Substitutions in a minibinder against a pyridoxamine 5'-phosphate oxidase N-terminal domain-containing protein

Target sequence: MGIKLTKSDITFIKQLPIGRLATATEDCEPIVRPVWPVFDGVYVYIASDPDTPKLEQIESNPQVSIVFDDYDPNNWSNIKGVRIQGEAELLWNGEEYRYAHDLLKEKYPEYRTEEGGWKEGDLPIIKITPTFVNRWSSGSSWKK

Starting binder, the first template: NSSRSLMEIIDRIFDVSPDQTVDVTELIRLREEYRAARLRGDAAAIERLREEADALLAEIRAQ

The two are predicted to dock like this:
Amino acid sequence: MGIKLTKSDITFIKQLPIGRLATATEDCEPIVRPVWPVFDGVYVYIASDPDTPKLEQIESNPQVSIVFDDYDPNNWSNIKGVRIQGEAELLWNGEEYRYAHDLLKEKYPEYRTEEGGWKEGDLPIIKITPTFVNRWSSGSSWKK
Amino acid sequence: NSSRSLMEIIDRIFDVSPDQTVDVTELIRLREEYRAARLRGDAAAIERLREEADALLAEIRAQ
């Protein structure tokens, strides 16, 4: 039994600019915040400022969850979400780092600017390897 | 006419119809084994993994 997604699910995740990343403290307290993720159909990559609490959390507990959602509060029949649970690790340099960095720059114009850009090694990139996916869409899955 | 790399084949896997299903667990395995094979310089494993990716693409297209 493994993770299966339709092409439509994958496109949905790729198109969303914001995801909500949950991490846990050493004492298993959940913390969630918005992030700028890129999804290549297999892995999720997220740039992070160095020395932030989420990095310490990931190093002590690599289990993470990220939610991608598109909800219209004025039209509940037009909703969709995908939750990816997985294991996070930090990339600092190397071939996969440069690959992920290029994907992030393709998706986010801000990362191509002098102010928002960075050089390999200045920031870690969080890599999430999916272990479980749940998805839902339209109001029928909520009420019917 | 030249053989496609594993990463190029994986990109083509996502160029399928919206309701066709991709086995992400299998893609994770292929990508992780490919990374390991490249790090150890195992050309035979790299070629085998490329052939496995081609087979996976063919399975998706046959859905």
């Amino acid at each position: 039994m493994g993770i299966k997604l339709t092409k439509s699910d994958i496109t949905f995740i790729k198109q969303l600019p914001i995801g909500r990343l949950a991490t846990a403290t050493e004492d298993c307290e959940p913390i969630v915040r918005p992030v700028w993720p890129v999804f290549d159909g297999v892995y999720v990559y997220i740039a992070s400022d160095p020395d932030t609490p989420k990095l310490e959390q990931i190093e002590s507990n690599p289990q993470v969850s990220i939610v991608f959602d598109d909800y219209d509060p004025n039209n509940w029949s037009n909703i969709k979400g995908v939750r990816i649970q997985g294991e996070a690790e930090l990339l600092w340099n190397g071939e996969e780092y440069r690959y992920a960095h290029d994907l992030l720059k393709e998706k986010y114009p801000e990362y191509r600017t002098e102010e928002g850009g960075w050089k390999e090694g200045d920031l870690p990139i969080i890599k999430i390897t999916p272990t479980f996916v749940n998805r839902w869409s339209s109001g029928s899955s909520w009420k019917k | 006419n030249s053989s496609r790399s594993l990463m190029e084949i994986i990109d083509r896997i996502f160029d399928v119809s919206p309701d066709q299903t991709v086995d992400v667990t299998e893609l994770i395995r292929l990508r992780e084994e490919y990374r390991a094979a490249r790090l150890r310089g195992d050309a035979a494993a790299i070629e085998r993994l490329r052939e496995e990716a081609d087979a996976l693409l063919a399975e998706i297209r046959a859905q």

All structures and binding outcomes here were computed from models of the interface, and none was measured.

1. P18D replaced a binder loop proline whose backbone was hydrogen-bonded to the backbones of target K7 and S8. The variant was predicted to bind about as strongly as the template, which was kept. D18 held only the S8 bond, but the backbone of binder V16 gained one to K7, perhaps compensating.

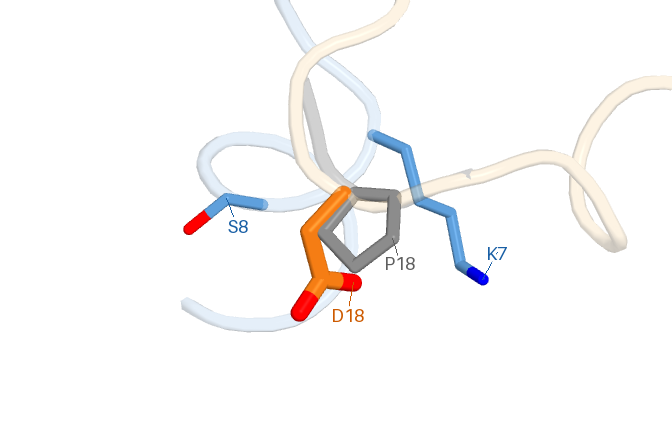
Close-up of P18D with target K7 and S8, showing the old side chain in gray, the new one in orange and target residues in blue. Each close-up shows one of several predicted models, with close polar atoms joined by dashes; the text follows the consensus of the predictions, so the two can differ.

2. F14A shortened a side chain in the binder's first helix that lay against target I10 and G41, at a residue whose backbone also bonded to target K7. Relative to the template, the substitution seemed to disfavor complex formation in the model, and it was dropped. The variant could not be placed reliably on the target. A methyl group probably could not fill the space left by the ring.

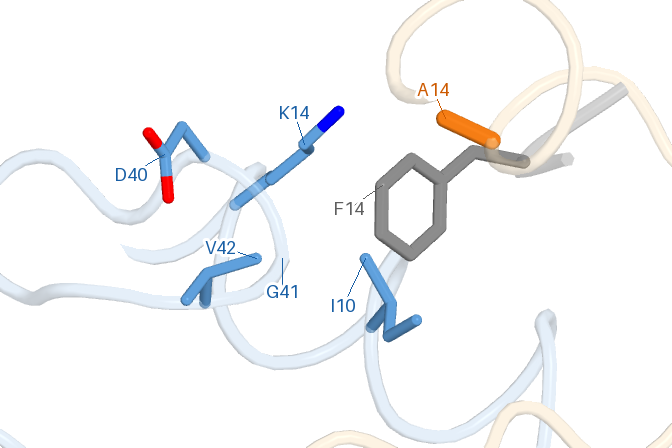
Close-up of F14A with target I10, K14, D40, G41 and V42.

3. S17W put a large aromatic residue in place of a binder loop serine that only grazed target K7. The predicted complex was much looser than the template's, so the template stayed. No dependable binding mode emerged. Serine's faint contact hardly accounted for that, though the indole may have crowded the loop or altered its shape.

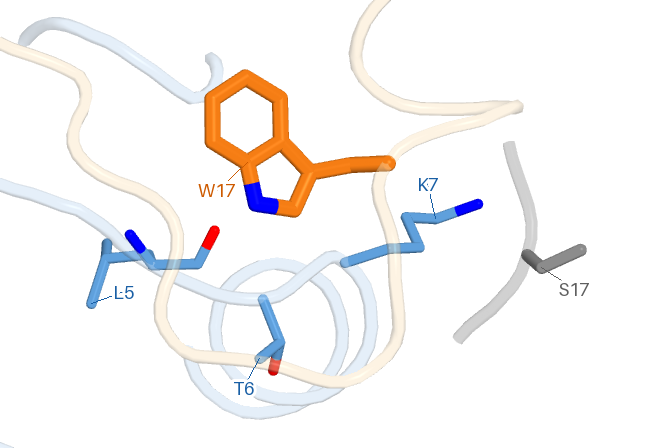
Close-up of S17W, overlaid on the template's pose, with target L5, T6 and K7.

4. Q20A trimmed a binder loop glutamine that met the target through a backbone-to-backbone hydrogen bond with K7. The outcome was a predicted gain in binding, and this variant became the template. A20 kept the bond, while binder F14 lost its contact with target G41. These contacts did not explain the gain; possibly the smaller residue let the loop settle more easily.

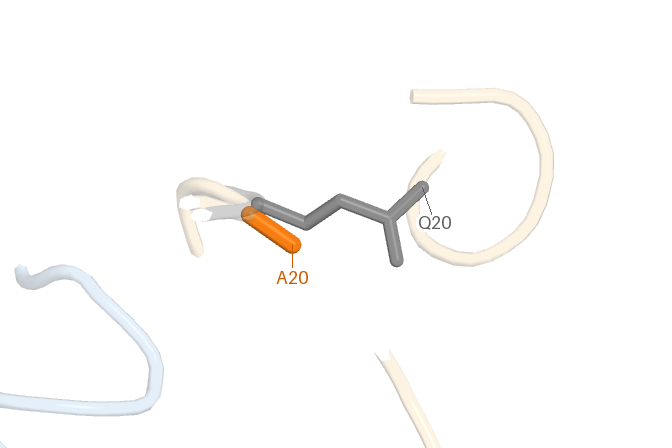
Close-up of Q20A, with no target residue near enough to be drawn.

5. T25D introduced a charge early in the binder's second helix. The threonine had rested against target G2 and bonded to the backbone of target I3 through both its main chain and its side chain. Carrying T25D, the modeled complex appeared far less stable, and the substitution was discarded. The binder's position became uncertain. Aspartate probably could not stand in for the hydroxyl as a hydrogen-bond donor, and its charge would be costly to bury.

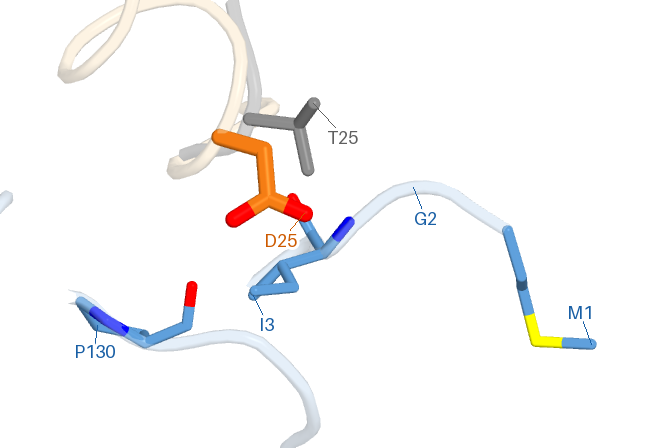
Close-up of T25D, overlaid on the template's pose, with target M1, G2, I3 and P130.

6. R40A removed an arginine in the binder's second helix that had no persistent contact with the target. The variant was expected to bind about as well as the template and was not adopted. Alanine made no lasting contact either, consistent with a position outside the interface.

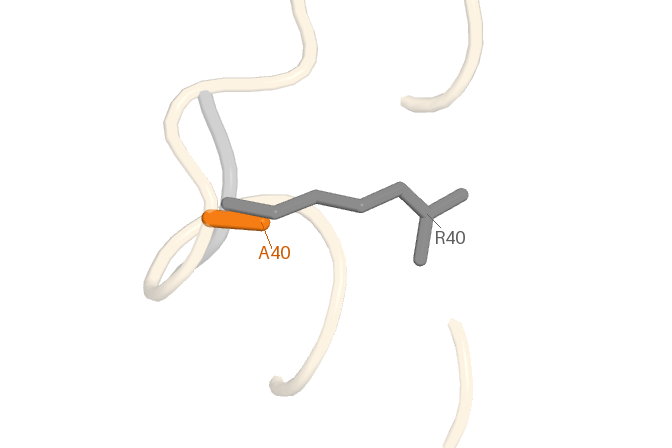
Close-up of R40A, with no target residue within drawing range.

7. S17E placed an acid at the binder loop serine that brushed target K7. In the model this seemed to disfavor complex formation, and serine was retained. Glutamate also only brushed K7, forming no salt bridge despite the opposite charges. Taken with the tryptophan variant, this suggested that the loop preferred a small residue here.

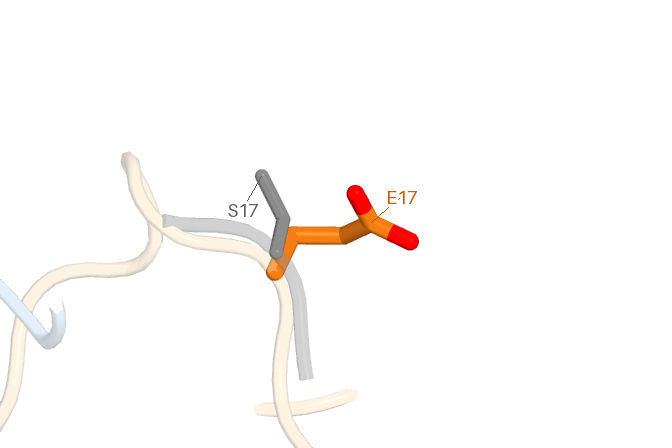
Close-up of S17E, with no target residue close enough to appear.

8. R31M exchanged an arginine in the binder's second helix that formed a salt bridge with target D40 and leaned on target V42 and Y43. The complex was predicted to be far looser than the template's, and the substitution was not kept. The model gave no trustworthy placement for the variant. Methionine offered a long nonpolar chain but no charge, so losing the D40 pairing was a likely cause.

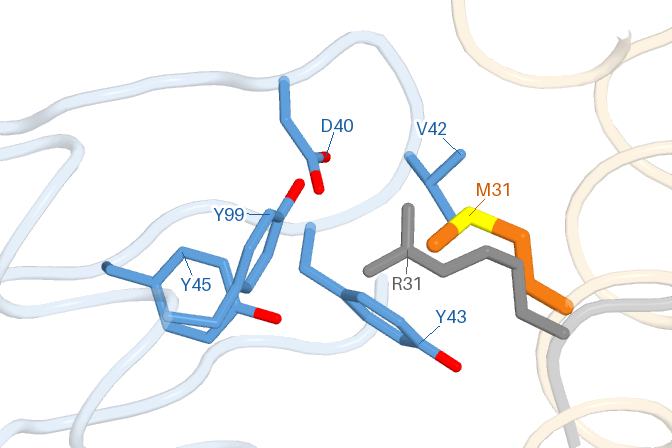
Close-up of R31M, overlaid on the template's pose, with target D40, V42, Y43, Y45 and Y99.

9. V22I added a carbon to a valine in the binder's short strand, which paired backbones with target L5 and touched target I10. The result was a computed gain in binding, and the variant became the template, now carrying Q20A and V22I. I22 preserved those contacts and also reached target K7, while binder F14 regained target G41. Isoleucine probably filled the space better while keeping the beta branching that suits a strand.

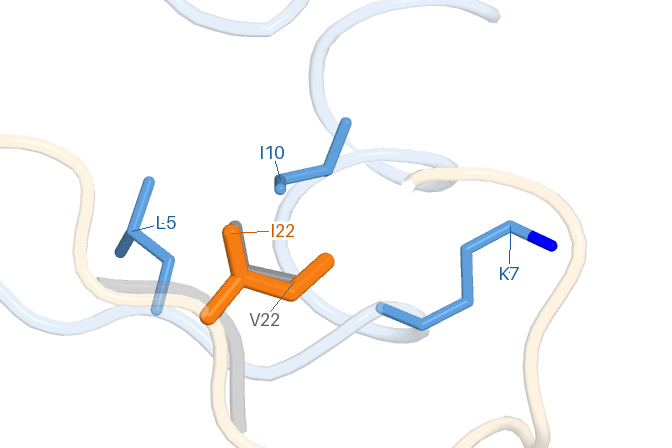
Close-up of V22I with target L5, K7 and I10.

10. V24I made the same exchange at the start of the binder's second helix, where valine bonded to the backbone of target I3 and nestled against I3 and L5. The modeled complex appeared about as stable as the template's, and valine stayed. Isoleucine made the same contacts, so the extra carbon apparently fitted without finding anything new to touch.

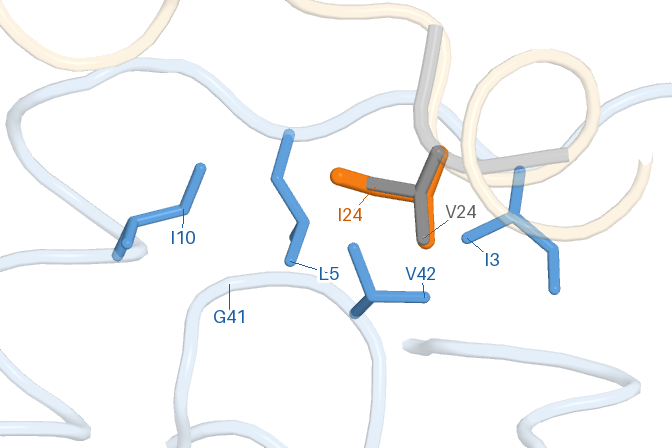
Close-up of V24I with target I3, L5, I10, G41 and V42.

11. S3G removed a side chain near the binder's N terminus that had no regular contact with the target. The variant was predicted to bind about as strongly as the template, which remained in place. Glycine likewise stayed unengaged, so added flexibility at this end seemed to matter little.

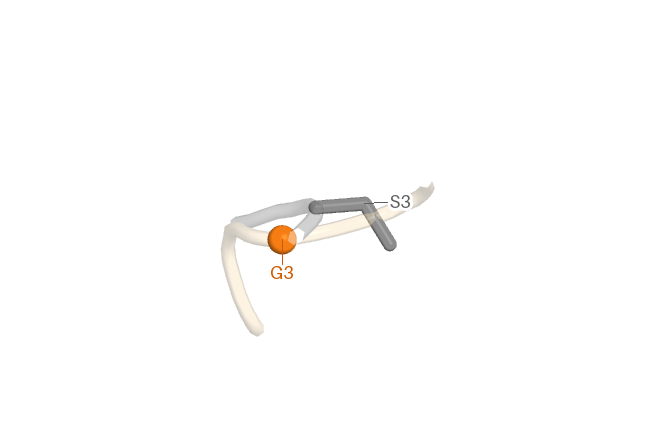
Close-up of S3G, with no target residue near enough to be shown.

12. L27F put a ring in place of a leucine in the binder's second helix that sat against target V42. The substitution seemed to disfavor the modeled complex and was set aside. F27 made only glancing contact with V42. Binder F14 lost its packing with target I10 and G41, although the backbone of binder I13 gained a bond to target K7. The ring may have fitted poorly and disturbed the nearby hydrophobic packing.

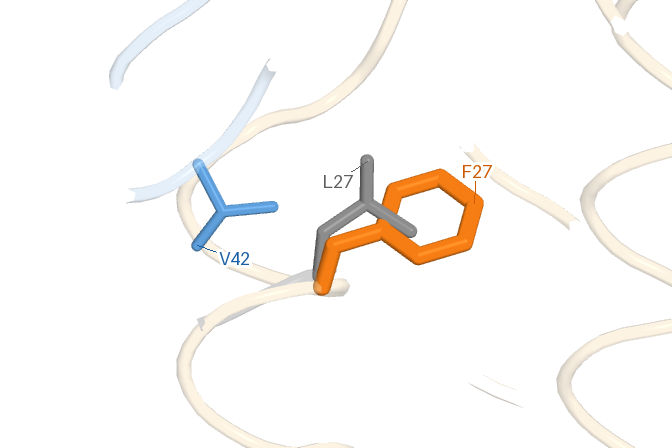
Close-up of L27F with target V42.

13. E32M replaced a glutamate in the binder's second helix that, in the current template, hydrogen-bonded to target Y43 and formed a salt bridge with target K127. The predicted complex was much looser, and glutamate was kept. No well-defined docking was found for the variant. Methionine could reproduce neither polar interaction, which probably explained the loss.

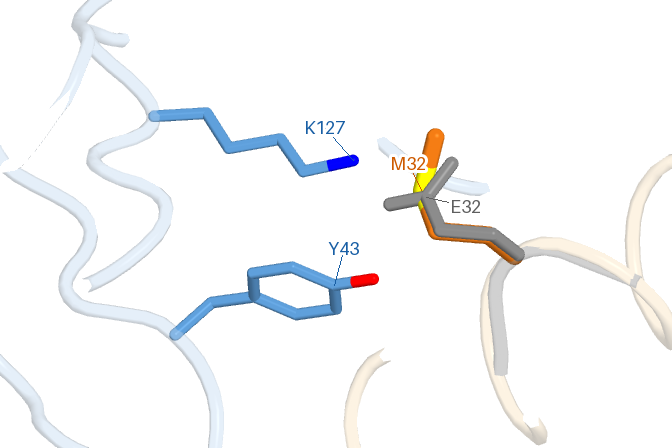
Close-up of E32M, overlaid on the template's pose, with target Y43 and K127.

14. L27I swapped the binder leucine lying against target V42 for its isomer. The outcome was a large predicted loss of binding, so the template was unchanged. I27 still contacted V42, and binder F14 now did too, which left the loss unexplained by contacts. As with phenylalanine, shape may have been the problem, and beta branching is also less favorable within a helix.

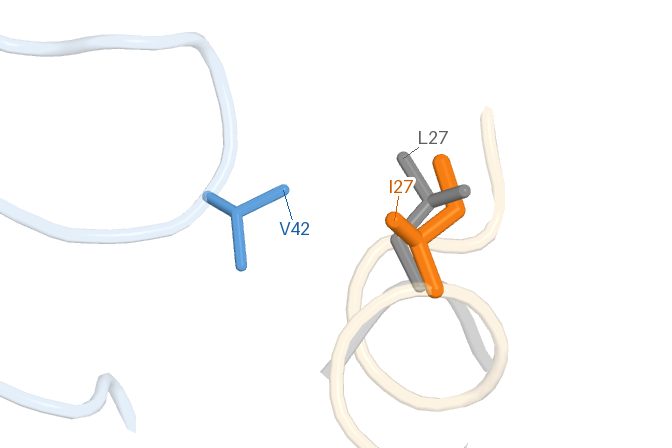
Close-up of L27I with target V42.

15. I22L moved the branch point of the binder's strand isoleucine, which paired with the backbone of target L5 and touched target K7 and I10. With this substitution the modeled complex appeared less stable, and isoleucine was retained. L22 kept the L5 bond and the I10 contact but lost K7, and a new salt bridge between binder D23 and target K4 did not make up the difference. Of the residues tried here, only isoleucine reached K7, which may explain its advantage.

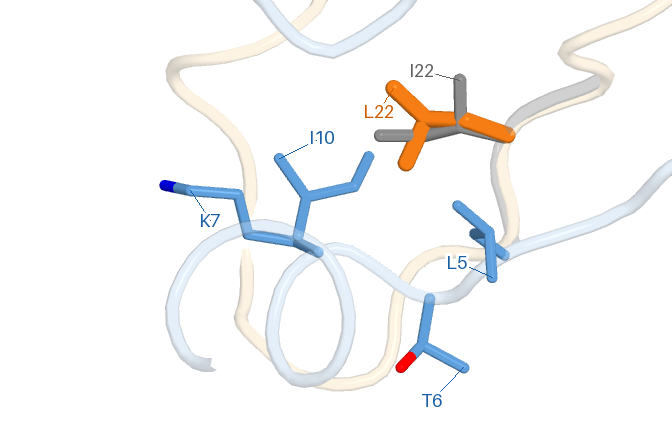
Close-up of I22L with target L5, T6, K7 and I10.

16. L27E put a charged residue where the binder's leucine met target V42. The variant was predicted to bind far less strongly than the template and was dropped. E27 still lay against V42, and the backbone of binder V16 gained a bond to target K7. A carboxylate probably suited this nonpolar spot badly. With the phenylalanine and isoleucine variants, this suggested that both leucine's shape and its hydrophobicity mattered.

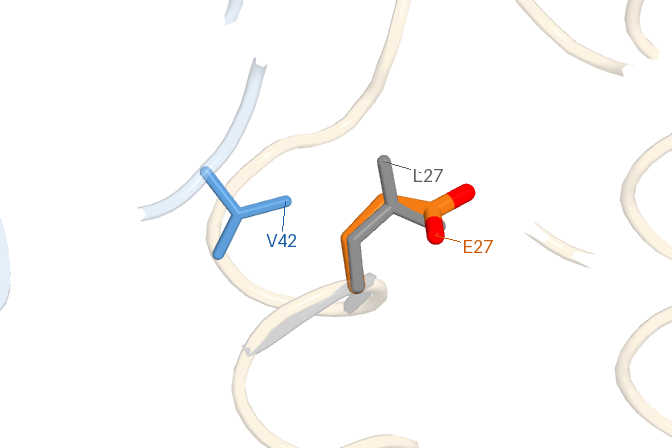
Close-up of L27E with target V42.

17. R31Q substituted a neutral amide for the binder arginine that now paired with target D40, rested on target Y43 and hydrogen-bonded to target Y45. In the prediction this strongly disfavored complex formation, and arginine stayed. Q31 kept only the Y43 contact. Binder E32 also lost its salt bridge to target K127, while binder S3 came to touch target E95. Like methionine, glutamine lacked arginine's charge and reach, which seemed to hold this polar network together.

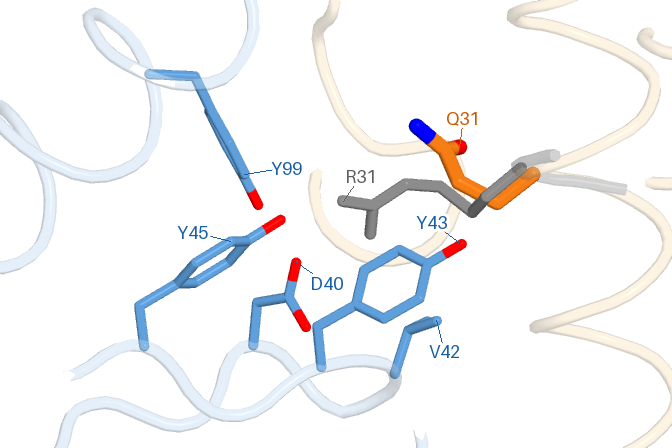
Close-up of R31Q with target D40, V42, Y43, Y45 and Y99.

18. A20L enlarged the binder loop alanine whose backbone bonded to that of target K7. The computed complex was far looser than the template's, and the substitution was not carried forward. L20 kept the same bond, so the contacts offered no explanation. Alanine had now outperformed both glutamine and leucine, perhaps because longer side chains compromised the loop's conformation.

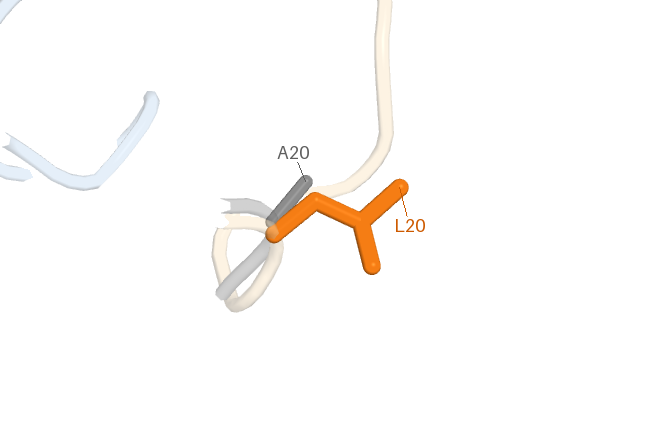
Close-up of A20L, with no target residue close enough to be drawn.

19. I60T put a smaller, polar residue into the binder's third helix, where isoleucine had no sustained contact with the target. The outcome was a predicted gain in binding, and the variant became the template. Threonine made no sustained contact either. Any benefit was presumably indirect, perhaps through the packing of the binder's own helices.

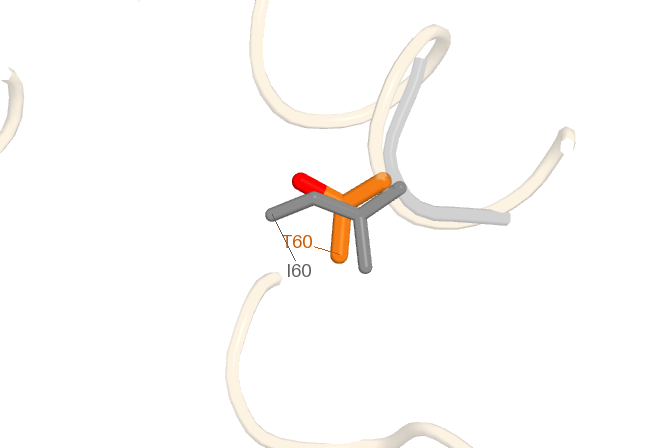
Close-up of I60T, with no target residue within drawing range.

The best design carried Q20A, V22I and I60T. It was predicted to bind far better than the starting binder, and its interface was modeled with confidence.

Final binder: NSSRSLMEIIDRIFDVSPDATIDVTELIRLREEYRAARLRGDAAAIERLREEADALLAETRAQ

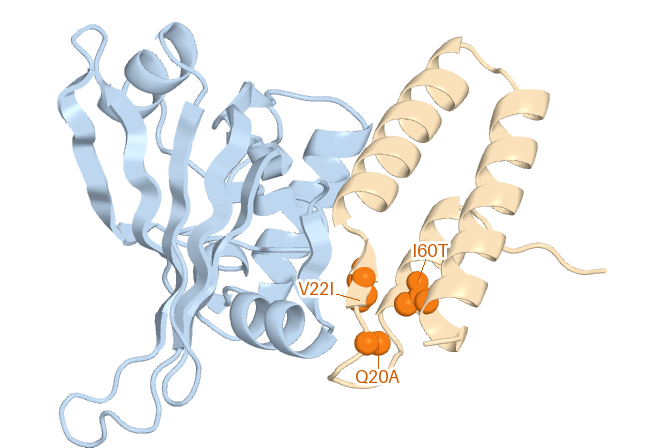
The whole final complex, with the target in pale blue, the binder in pale orange and the side chains that differ from the start as orange spheres.

For this target, the predictions favored a binder that ran its backbone along the target's N-terminal strand and the start of the following helix. Binder P18, A20, I22, V24 and T25 supplied that pairing, from target S8 and K7 back to L5 and I3. Isoleucine was preferred at binder position 22, valine or isoleucine served at 24, and threonine was much better than aspartate at 25. In the binder's loop, small residues were favored at 17 and 20, even though their side chains had little to do with the target, whereas 18 accepted aspartate.

The nonpolar surface around target I10, G41 and V42 called for well-fitted hydrophobic side chains, with phenylalanine at binder position 14 and specifically leucine at 27. Beside it, the models favored complementary charges, with binder R31 engaging target D40, Y43 and Y45, and binder E32 engaging target Y43 and K127. Binder M7 against target Y99, I28 against target V42, T129 and P130, and the salt bridges from binder R35 and R38 to target E96 and E95 also contributed contacts but were never varied. Away from the interface, binder positions 3 and 40 tolerated the substitutions tried, and threonine was favored at 60.

The predictions argued against bulk in the binder's loop, acids at 25 or 27, loss of the ring at 14, and neutral replacements at 31 or 32. Even swapping leucine and isoleucine, at 22 or 27, weakened predicted binding.